Interviewer: The target is a DUF4864 domain-containing protein from Rhodobacterales: MRLIPALLLTLTLALPRPVWAEPEAVKQVIRDQIAAFQVDDFTTAFGYATDKIQGLFGTPQNFGQMVQRGYPMVWRPTALTFLSTKDHPGGVVQSIEVQDRKGRRYVLDYLVLDTDAGWRIDGVFLRPPSDVGV

The starting binder is an antibody Fv: VH: QVQLVQSGAEVKKPGASVKVSCKAFGYDFNSEYMHWVRQAPGQGLEWVGWIYPYNGETNYAQKFQGRVTMTRDTSISTAYMELSRLRSDDTAVYYCARLNRFIRSLLIWGQGTMVTVSS VL: DIQMTQSPSSVSASVGDRVTIACRASESFIGIFNWYQQRPGKAPQLLIYAFDFLASGVPSRFSGSGSGTDFTLTINSLQPEDFATYYCQQSFGLILTFGGGTKLEIK

Predicted starting complex, target first:
């Protein structure tokens, strides 16, 4: 059952934080980064990455170009479905399915860490499709 | 800072087994994939497989399936690769290397462990 | 299985030369492409990651390019420390595939 925690949080400073909000917060980070990709807002998308990933690319523009080449299915997906969430040290692994413009489906695992700055994406890897012989 | 330190060179006879260790320093060992790559003398790099130290999950290249076992001891941040039923063409330097999962590259490599298989 | 074919297998060149090393994947899959440098007697080191990004400390005379199944490493104005073996690498998920290597020798 989902509550509207934002309304509860605006009522008093003493309201406890929902302990079950972590999976939804992780999903929201992924949604927001993908939404930023949809409009080529690479500055916003870059901000959802950890400092480790940001350090690899230096600028939002470099990050955006790499995502366009290496992860195009999350740059312009036409559908997004959240799959499993699994515990991981310092965060979670959130699996997602996305669909591209040609209707091809991809499963990706997102490593999302609970940092001092909030939830941040620290890794993404594309699963091989089950019917591709490699 | 971040480094991988491997066990020393090994000399083995055909049919024996070898177990190479790789101790990690300077990062959260449990949260990063550890890959093993070998290089026969004068030859190229050959991927052996990976272990995920958090849960012990492994994936081996088909060539090594049935002969390689990768394990870890998280209490001492150490990964192990054991190769059984050794033959002379298993003579190689064996490297452990840490994967960066976003760029899927091996950023940090161990110094290598020479395994020599001779009668 | 994806195979990586590097060419040439070796090349002789002089200090100051421009060298291009090619790597071809047997199939086109969406993946990340990396390059490694291995000096004699040393472990490989990441040289170029994610197609064309230079690893820390790698000088700008190195560059990567390519798309689809065809990728190149270019070294402008070779220096003595560049004589090494170079490997391309592609990943599919967590499965890594290396090219056969290109040995760059001093002429």
């Amino acid at each position: 059952m989902r509550l509207i925690p934002a309304l509860l949080l605006t009522l008093t400073l003493a309201l406890p934080r929902p302990v079950w909000a972590e999976p939804e917060a992780v999903k929201q980070v992924i949604r927001d980064q993908i939404a930023a990709f949809q409009v080529d807002d690479f500055t916003t998308a870059f901000g959802y990455a950890t400092d480790k990933i940001q350090g690899l690319f230096g600028t939002p523009q470099n990050f955006g170009q790499m995502v366009q080449r290496g992860y195009p299915m999350v740059w312009r997906p036409t559908a997004l479905t959240f799959l499993s969430t699994k515990d991981h040290p310092g965060g979670v692994v959130q699996s997602i399915e996305v669909q591209d413009r040609k209707g091809r489906r991809y499963v990706l695992d997102y490593l999302v860490l609970d940092t001092d700055a909030g939830w941040r994406i620290d890794g993404v890897f594309l699963r091989p499709p089950s019917d591709v012989g490699v | 800072q971040v480094q991988l330190v491997q066990s020393g060179a090994e000399v083995k006879k055909p049919g024996a087994s070898v177990k190479v260790s790789c101790k990690a320093f300077g990062y959260d060992f449990n949260s990063e994939y550890m890959h093993w790559v070998r290089q026969a003398p004068g030859q190229g790099l050959e991927w052996v497989g990976w272990i995920y130290p958090y849960n012990g999950e492994t994936n081996y290249a088909q060539k090594f399936q049935g002969r390689v076992t990768m394990t870890r001891d998280t209490s001492i941040s150490t990964a192990y690769m054991e190769l059984s039923r050794l033959r002379s063409d298993d003579t190689a330097v064996y490297y452990c290397a840490r994967l960066n999962r976003f760029i899927r590259s091996l950023l940090i490599w161990g110094q290598g462990t020479m395994v020599t298989v001779s009668s | 299985d994806i195979q990586m074919t590097q060419s040439p297998s070796s090349v002789s060149a002089s200090v100051g030369d421009r060298v291009t090393i090619a790597c071809r994947a047997s199939e086109s899959f969406i993946g990340i492409f990396n390059w490694y440098q291995q000096r004699p007697g040393k472990a490989p080191q990441l040289l170029i990651y994610a197609f064309d990004f230079l690893a820390s400390g790698v000088p700008s005379r190195f560059s990567g390019s390519g798309s689809g199944t065809d990728f190149t490493l270019t070294i402008n104005s070779l220096q003595p420390e560049d004589f090494a073996t170079y490997y391309c690498q592609q990943s599919f998920g967590l499965i890594l595939t290396f090219g056969g290597g290109t040995k760059l020798e001093i002429k």

What is the site like?

Designer: One side is helical, with hydrophobic residues such as Leu56, Phe57 and Met66, the positively charged Lys52 and Arg69, and Tyr71 in an adjoining loop. The other side offers strands bearing His88, Val124, Phe125 and Leu126. I label binder residues heavy or light, so unlabelled ones are the target's. Numbering runs sequentially along each chain and follows no antibody scheme. All structures and outcomes here are computed, with no binding measurements behind them.

Interviewer: The first round puts methionine in place of heavy Phe102, methionine in place of light Phe29 and leucine in place of light Phe51. What happens?

Designer: Predicted affinity is far lower, so the starting design remains the running best. Heavy Phe102, in CDR-H3, nestles among Ile53, Phe57, Phe63, Met66, Tyr71, Gly123 and Val124. Methionine keeps a backbone hydrogen bond to Tyr71 but packs against only Ile53, Phe57 and Val124. In CDR-L2, light Phe51 lies against Arg69 and Gly70, whereas leucine just grazes Arg69. Light position 29 makes no steady contact either way. The lost aromatic packing probably matters, but the changes cannot be judged separately.

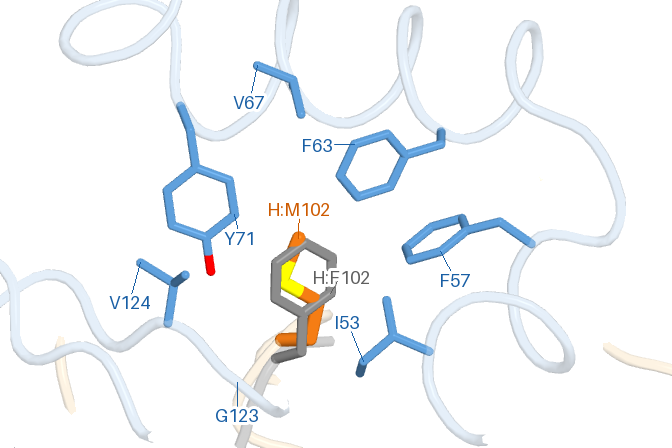
Methionine in place of heavy Phe102, with the old side chain gray, the new one orange, and target residues including Phe57, Phe63 and Tyr71 blue. The close-ups each come from a single predicted structure, whose polar contacts are dashed; some don't hold up in repeat predictions, and the text doesn't count them.

Interviewer: What about glutamate in place of heavy Asn100?

Designer: Predicted affinity increases, and this becomes the running best. The CDR-H3 asparagine only brushes Leu56, while glutamate lies against Lys52 and forms a salt bridge with it. Heavy Glu32 gives up its own bridge to that lysine, which suggests that heavy position 100 is the better place from which to meet the charge.

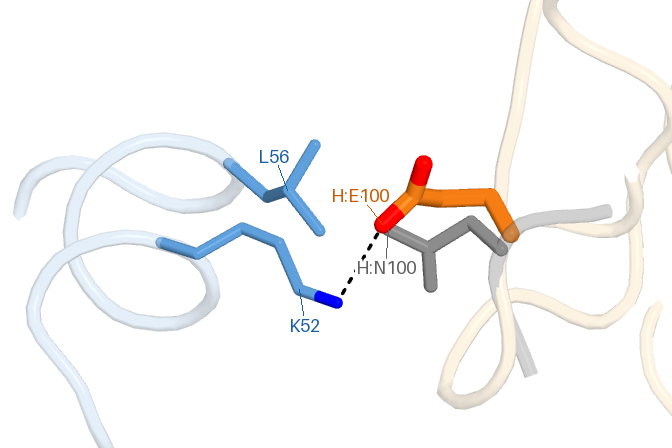
Glutamate in place of heavy Asn100, with target Lys52 and Leu56.

Interviewer: And isoleucine in place of heavy Asn59?

Designer: Predicted affinity is about the same, and the change is not kept. Neither side chain at this CDR-H2 position has a lasting contact with the target.

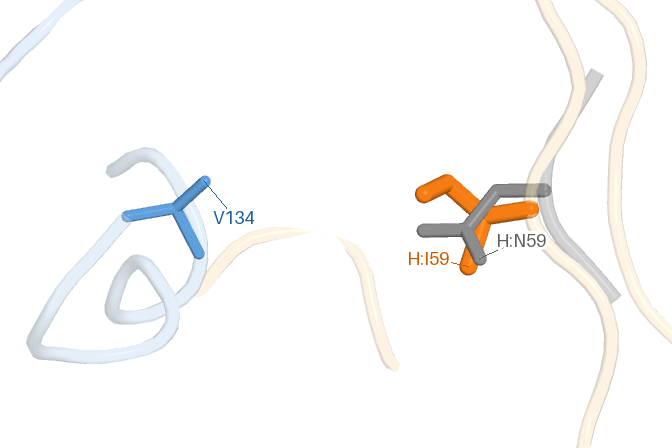
Isoleucine in place of heavy Asn59, with target Val134.

Interviewer: How does threonine in place of heavy Tyr54 fare?

Designer: It gives lower predicted affinity, so tyrosine stays. From CDR-H2, the ring covers Asp87, His88 and Pro89. Threonine scarcely reaches His88 and Pro89, and is probably too short for this patch.

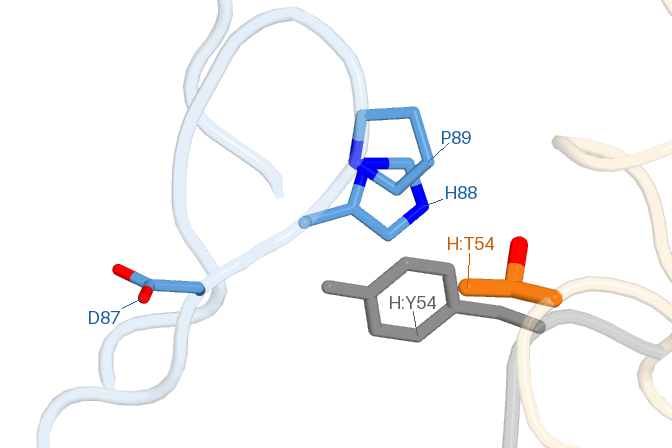
Threonine in place of heavy Tyr54, with target Asp87, His88 and Pro89.

Interviewer: This round combines tyrosine in place of heavy Arg101, histidine in place of light Phe92 and tyrosine in place of light Gly93. What is the result?

Designer: Predicted affinity hardly moves, and the running best stands. In CDR-H3, heavy position 101 trades Leu111 and Gly123 for Val124 while keeping Phe125. In CDR-L3, histidine loses the phenylalanine's hold on Pro128 and Pro129. The new light Tyr93 covers Leu126 through Pro129, but lacks the glycine's backbone hydrogen bond to Leu126. Gains and losses may cancel.

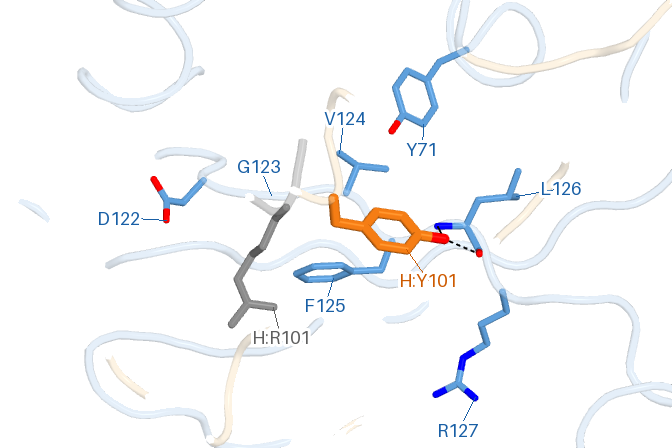
Tyrosine in place of heavy Arg101, with target residues including Gly123, Val124 and Phe125.

Interviewer: What does valine in place of light Tyr49 do?

Designer: Predicted affinity decreases, and the change is dropped. Although it is a framework residue, this tyrosine rests on Leu56 and hydrogen-bonds to its backbone. Valine does neither, presumably because it lacks both the reach and the hydroxyl.

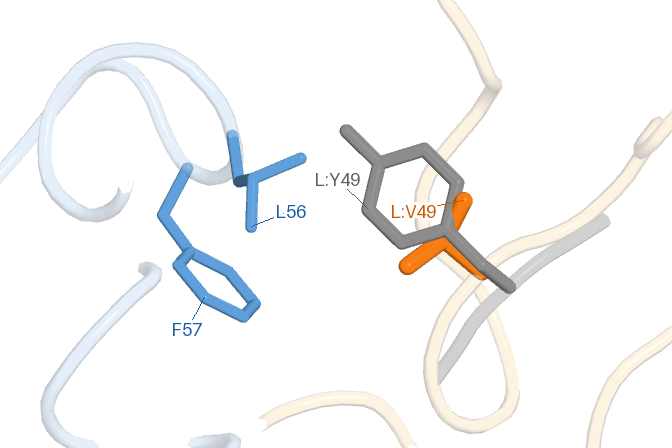
Valine in place of light Tyr49, with target Leu56 and Phe57.

Interviewer: And glutamine in place of heavy Arg104?

Designer: Predicted affinity is higher, making this the running best. The CDR-H3 arginine packs against Tyr71 and hydrogen-bonds to it, while glutamine only skims Tyr71, Val124, Phe125 and Leu126. Elsewhere, heavy Ser31 picks up Pro89 and light Ile32 picks up Gly70. A smaller, neutral side chain may let the loops settle, but its own contacts do not explain the gain.

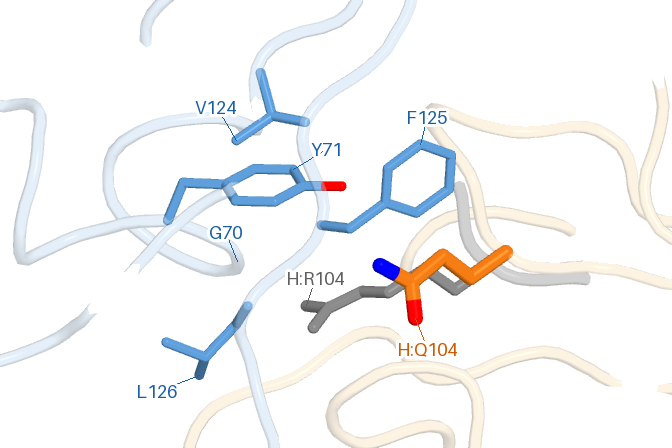
Glutamine in place of heavy Arg104, with target residues including Tyr71, Val124 and Leu126.

Interviewer: What comes of serine in place of heavy Asn30?

Designer: Predicted affinity is essentially unchanged, so asparagine remains. Both small polar residues sit in CDR-H1 at the edge of the interface, in glancing contact with Pro89.

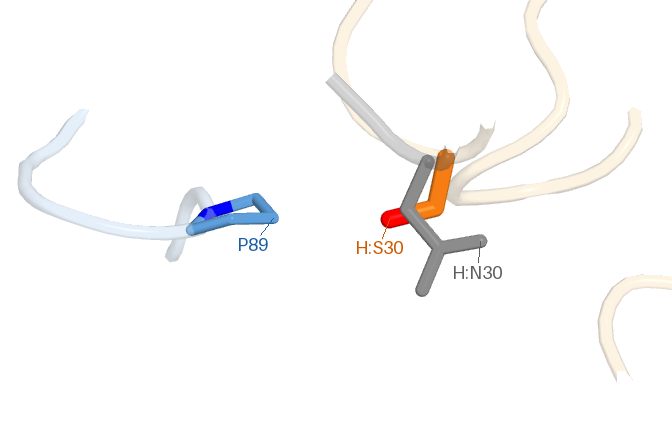
Serine in place of heavy Asn30, with target Pro89.

Interviewer: What about tyrosine in place of heavy Arg101 on its own?

Designer: Predicted affinity is lower, and arginine stays. In the running best, it lies against Leu111 and Phe125 and forms a salt bridge with Asp122, despite the like charge of nearby Lys52. Tyrosine retains only Leu111. In the earlier combination, the light-chain changes may have compensated, but the arginine in that round also had no salt bridge to lose.

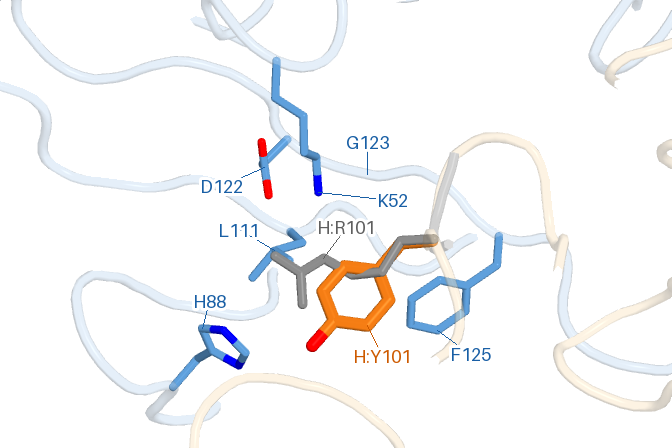
Tyrosine in place of heavy Arg101, with target residues including Leu111, Asp122 and Phe125.

Interviewer: How about tyrosine in place of heavy Ile103?

Designer: Predicted affinity decreases sharply, so isoleucine is retained. This CDR-H3 residue sits against Leu56 and Phe57, and tyrosine keeps only Leu56. Light Ile32 and light Ala50 also lose Met66, which suggests that the bulkier ring disturbs the neighbouring fit along the helices.

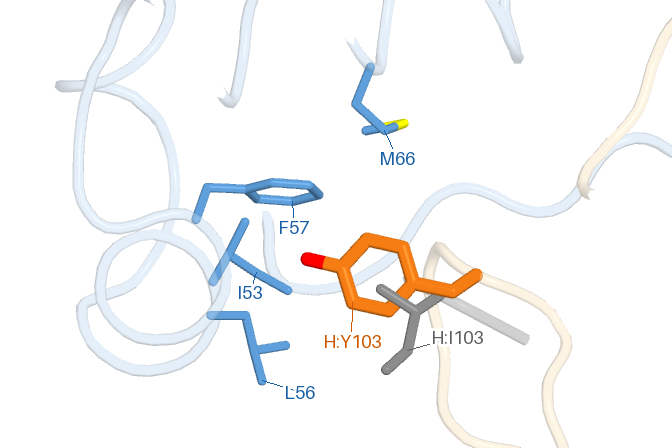
Tyrosine in place of heavy Ile103, with target Ile53, Leu56, Phe57 and Met66.

Interviewer: And serine in place of light Ile32?

Designer: The result is much lower predicted affinity, and the running best holds. From CDR-L1, isoleucine packs against Met66, Gly70 and Tyr71, where serine makes no stable contact. Light Gly31 gains a backbone hydrogen bond with Gly70, but heavy Glu100 loses its bridge to Lys52. A small polar side chain seems a poor match for this largely hydrophobic surface.

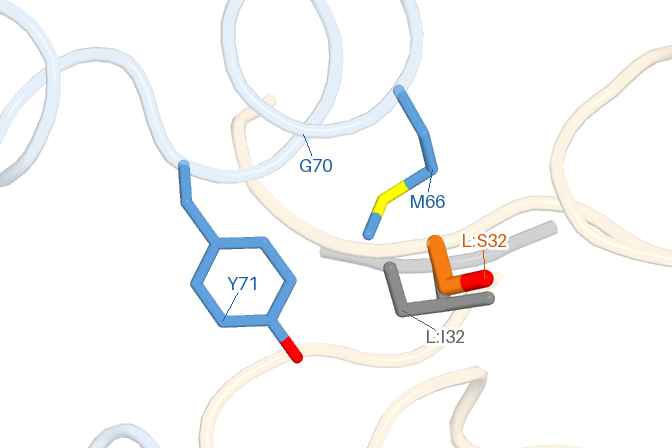
Serine in place of light Ile32, with target Met66, Gly70 and Tyr71.

Interviewer: What happens with methionine in place of light Phe53?

Designer: Predicted affinity decreases, so phenylalanine stays. Its ring, in CDR-L2, spans Phe57, Asn62 and Met66, while methionine reaches only Phe57. Both are hydrophobic, so the ring's breadth and rigidity are the likely difference.

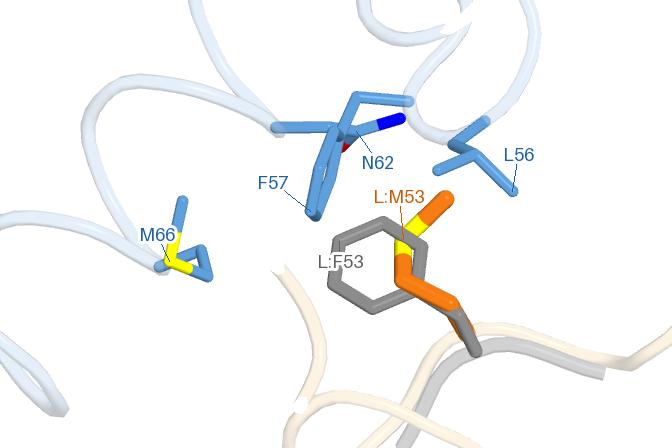
Methionine in place of light Phe53, with target Leu56, Phe57, Asn62 and Met66.

Interviewer: And tyrosine in place of light Phe92?

Designer: Predicted affinity stays about level, and the change is not carried forward. Either ring lies against Leu126, Pro128 and Pro129, so the hydroxyl appears to add little.

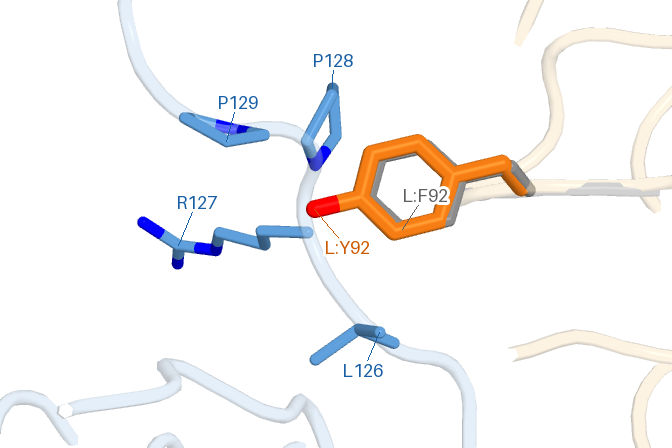
Tyrosine in place of light Phe92, with target Leu126 through Pro129.

Interviewer: How does serine in place of light Asp52 turn out?

Designer: Predicted affinity is lower, and aspartate remains. It forms a salt bridge from CDR-L2 to Arg69, whereas neutral serine finds no steady partner. Losing that charge pair is the probable cause.

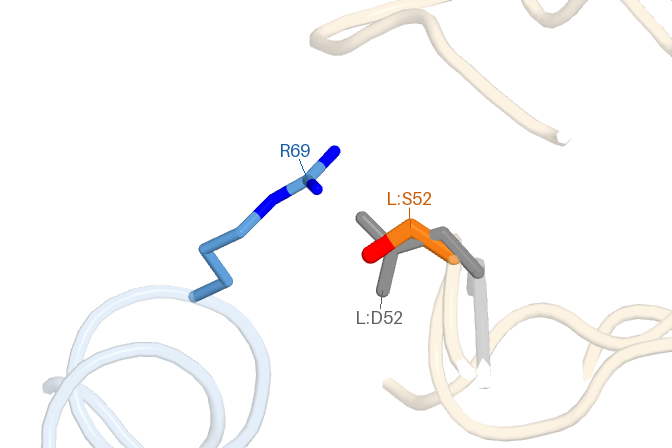
Serine in place of light Asp52, with target Arg69.

Interviewer: This round has serine in place of light Gly31, leucine in place of light Phe92 and threonine in place of light Gly93. What follows?

Designer: Predicted affinity increases, and all three join the running best. Light Leu92 leaves Pro128 and Pro129, keeps Leu126 and reaches Tyr71. It also takes over the backbone hydrogen bond to Leu126 from light position 93, where threonine now packs against Leu126 and Pro128. Light position 31 only brushes Arg69 and Gly70 before and after, and heavy Ile103 loses Phe57. The rearranged CDR-L3 is a plausible explanation, but no single change can take the credit.

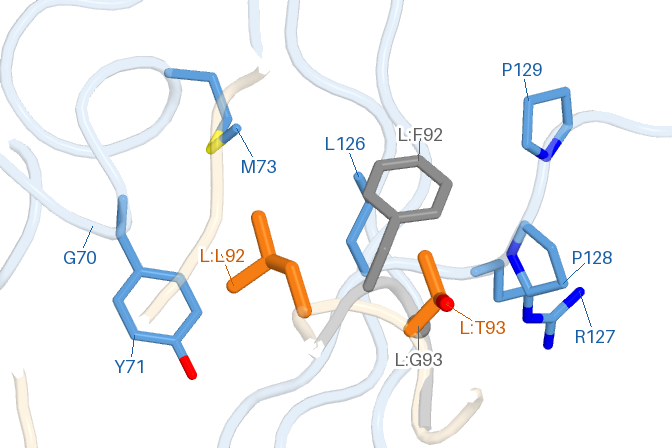
Leucine in place of light Phe92 and threonine in place of light Gly93, with target residues including Tyr71, Leu126 and Pro128.

Interviewer: What about lysine in place of heavy Tyr54, valine in place of heavy Arg101 and valine in place of light Tyr49 together?

Designer: Predicted affinity is far lower, and none is kept. In the running best, heavy Tyr54 covers Asp87 through Pro89, heavy Arg101 meets Leu111 and Gly123, and light Tyr49 holds Leu56. The variant cannot be placed on the target with confidence, so its contacts are unknown. Replacing each of these residues alone also lowers predicted affinity, so the costs may accumulate.

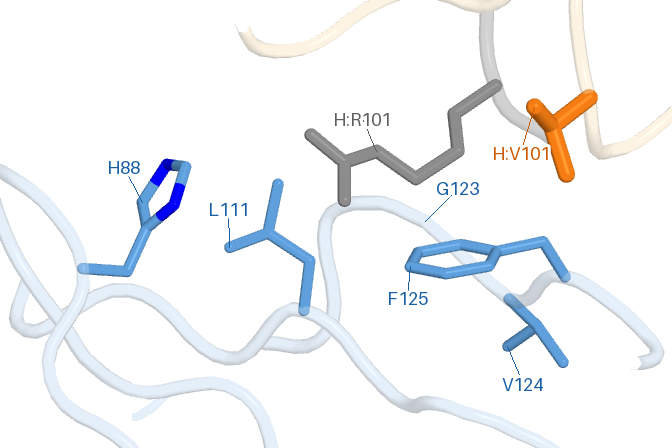
Valine in place of heavy Arg101, with target residues including Leu111, Gly123 and Phe125.

Interviewer: Which design is best overall?

Designer: The one with heavy Glu100 and heavy Gln104, plus light Ser31, light Leu92 and light Thr93: VH: QVQLVQSGAEVKKPGASVKVSCKAFGYDFNSEYMHWVRQAPGQGLEWVGWIYPYNGETNYAQKFQGRVTMTRDTSISTAYMELSRLRSDDTAVYYCARLERFIQSLLIWGQGTMVTVSS VL: DIQMTQSPSSVSASVGDRVTIACRASESFISIFNWYQQRPGKAPQLLIYAFDFLASGVPSRFSGSGSGTDFTLTINSLQPEDFATYYCQQSLTLILTFGGGTKLEIK

Its predicted affinity is far higher than the starting design's, and its interface is modelled with confidence.

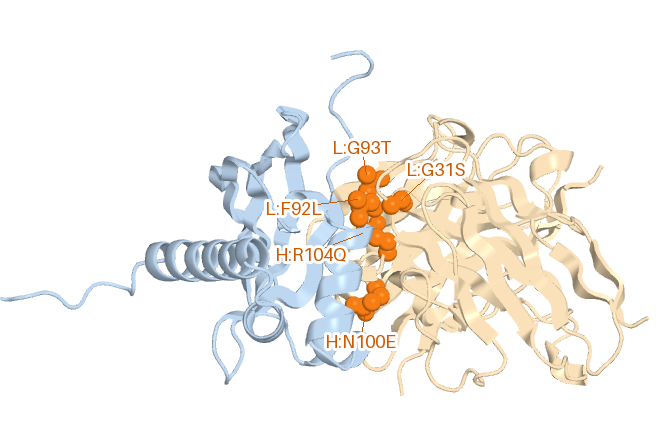
The whole final complex, with the target pale blue, the binder pale orange and the side chains that differ from the start as orange spheres.

Interviewer: So what does this target want from a binder?

Designer: The predictions favor well-fitted hydrophobic side chains over the helices and Tyr71: isoleucine at heavy 103 and light 32, phenylalanine at light 53, and tyrosine at light 49 to reach the Leu56 backbone. Heavy Phe102 looks central and light Phe51 useful, though neither is changed alone. Acidic residues at heavy 100 and light 52 suit Lys52 and Arg69.

Along the strands, the predictions favor tyrosine at heavy 54, arginine at heavy 101, and glutamine over arginine at heavy 104. Light Leu92 and light Thr93 do well against Leu126, as a set with light Ser31.

They argue against shrinking the side chains that cover Leu56, Met66 and His88, putting a bulky ring at heavy 103, or removing the charge at light 52. The changes at heavy 30 and heavy 59, which scarcely meet the target, make little predicted difference.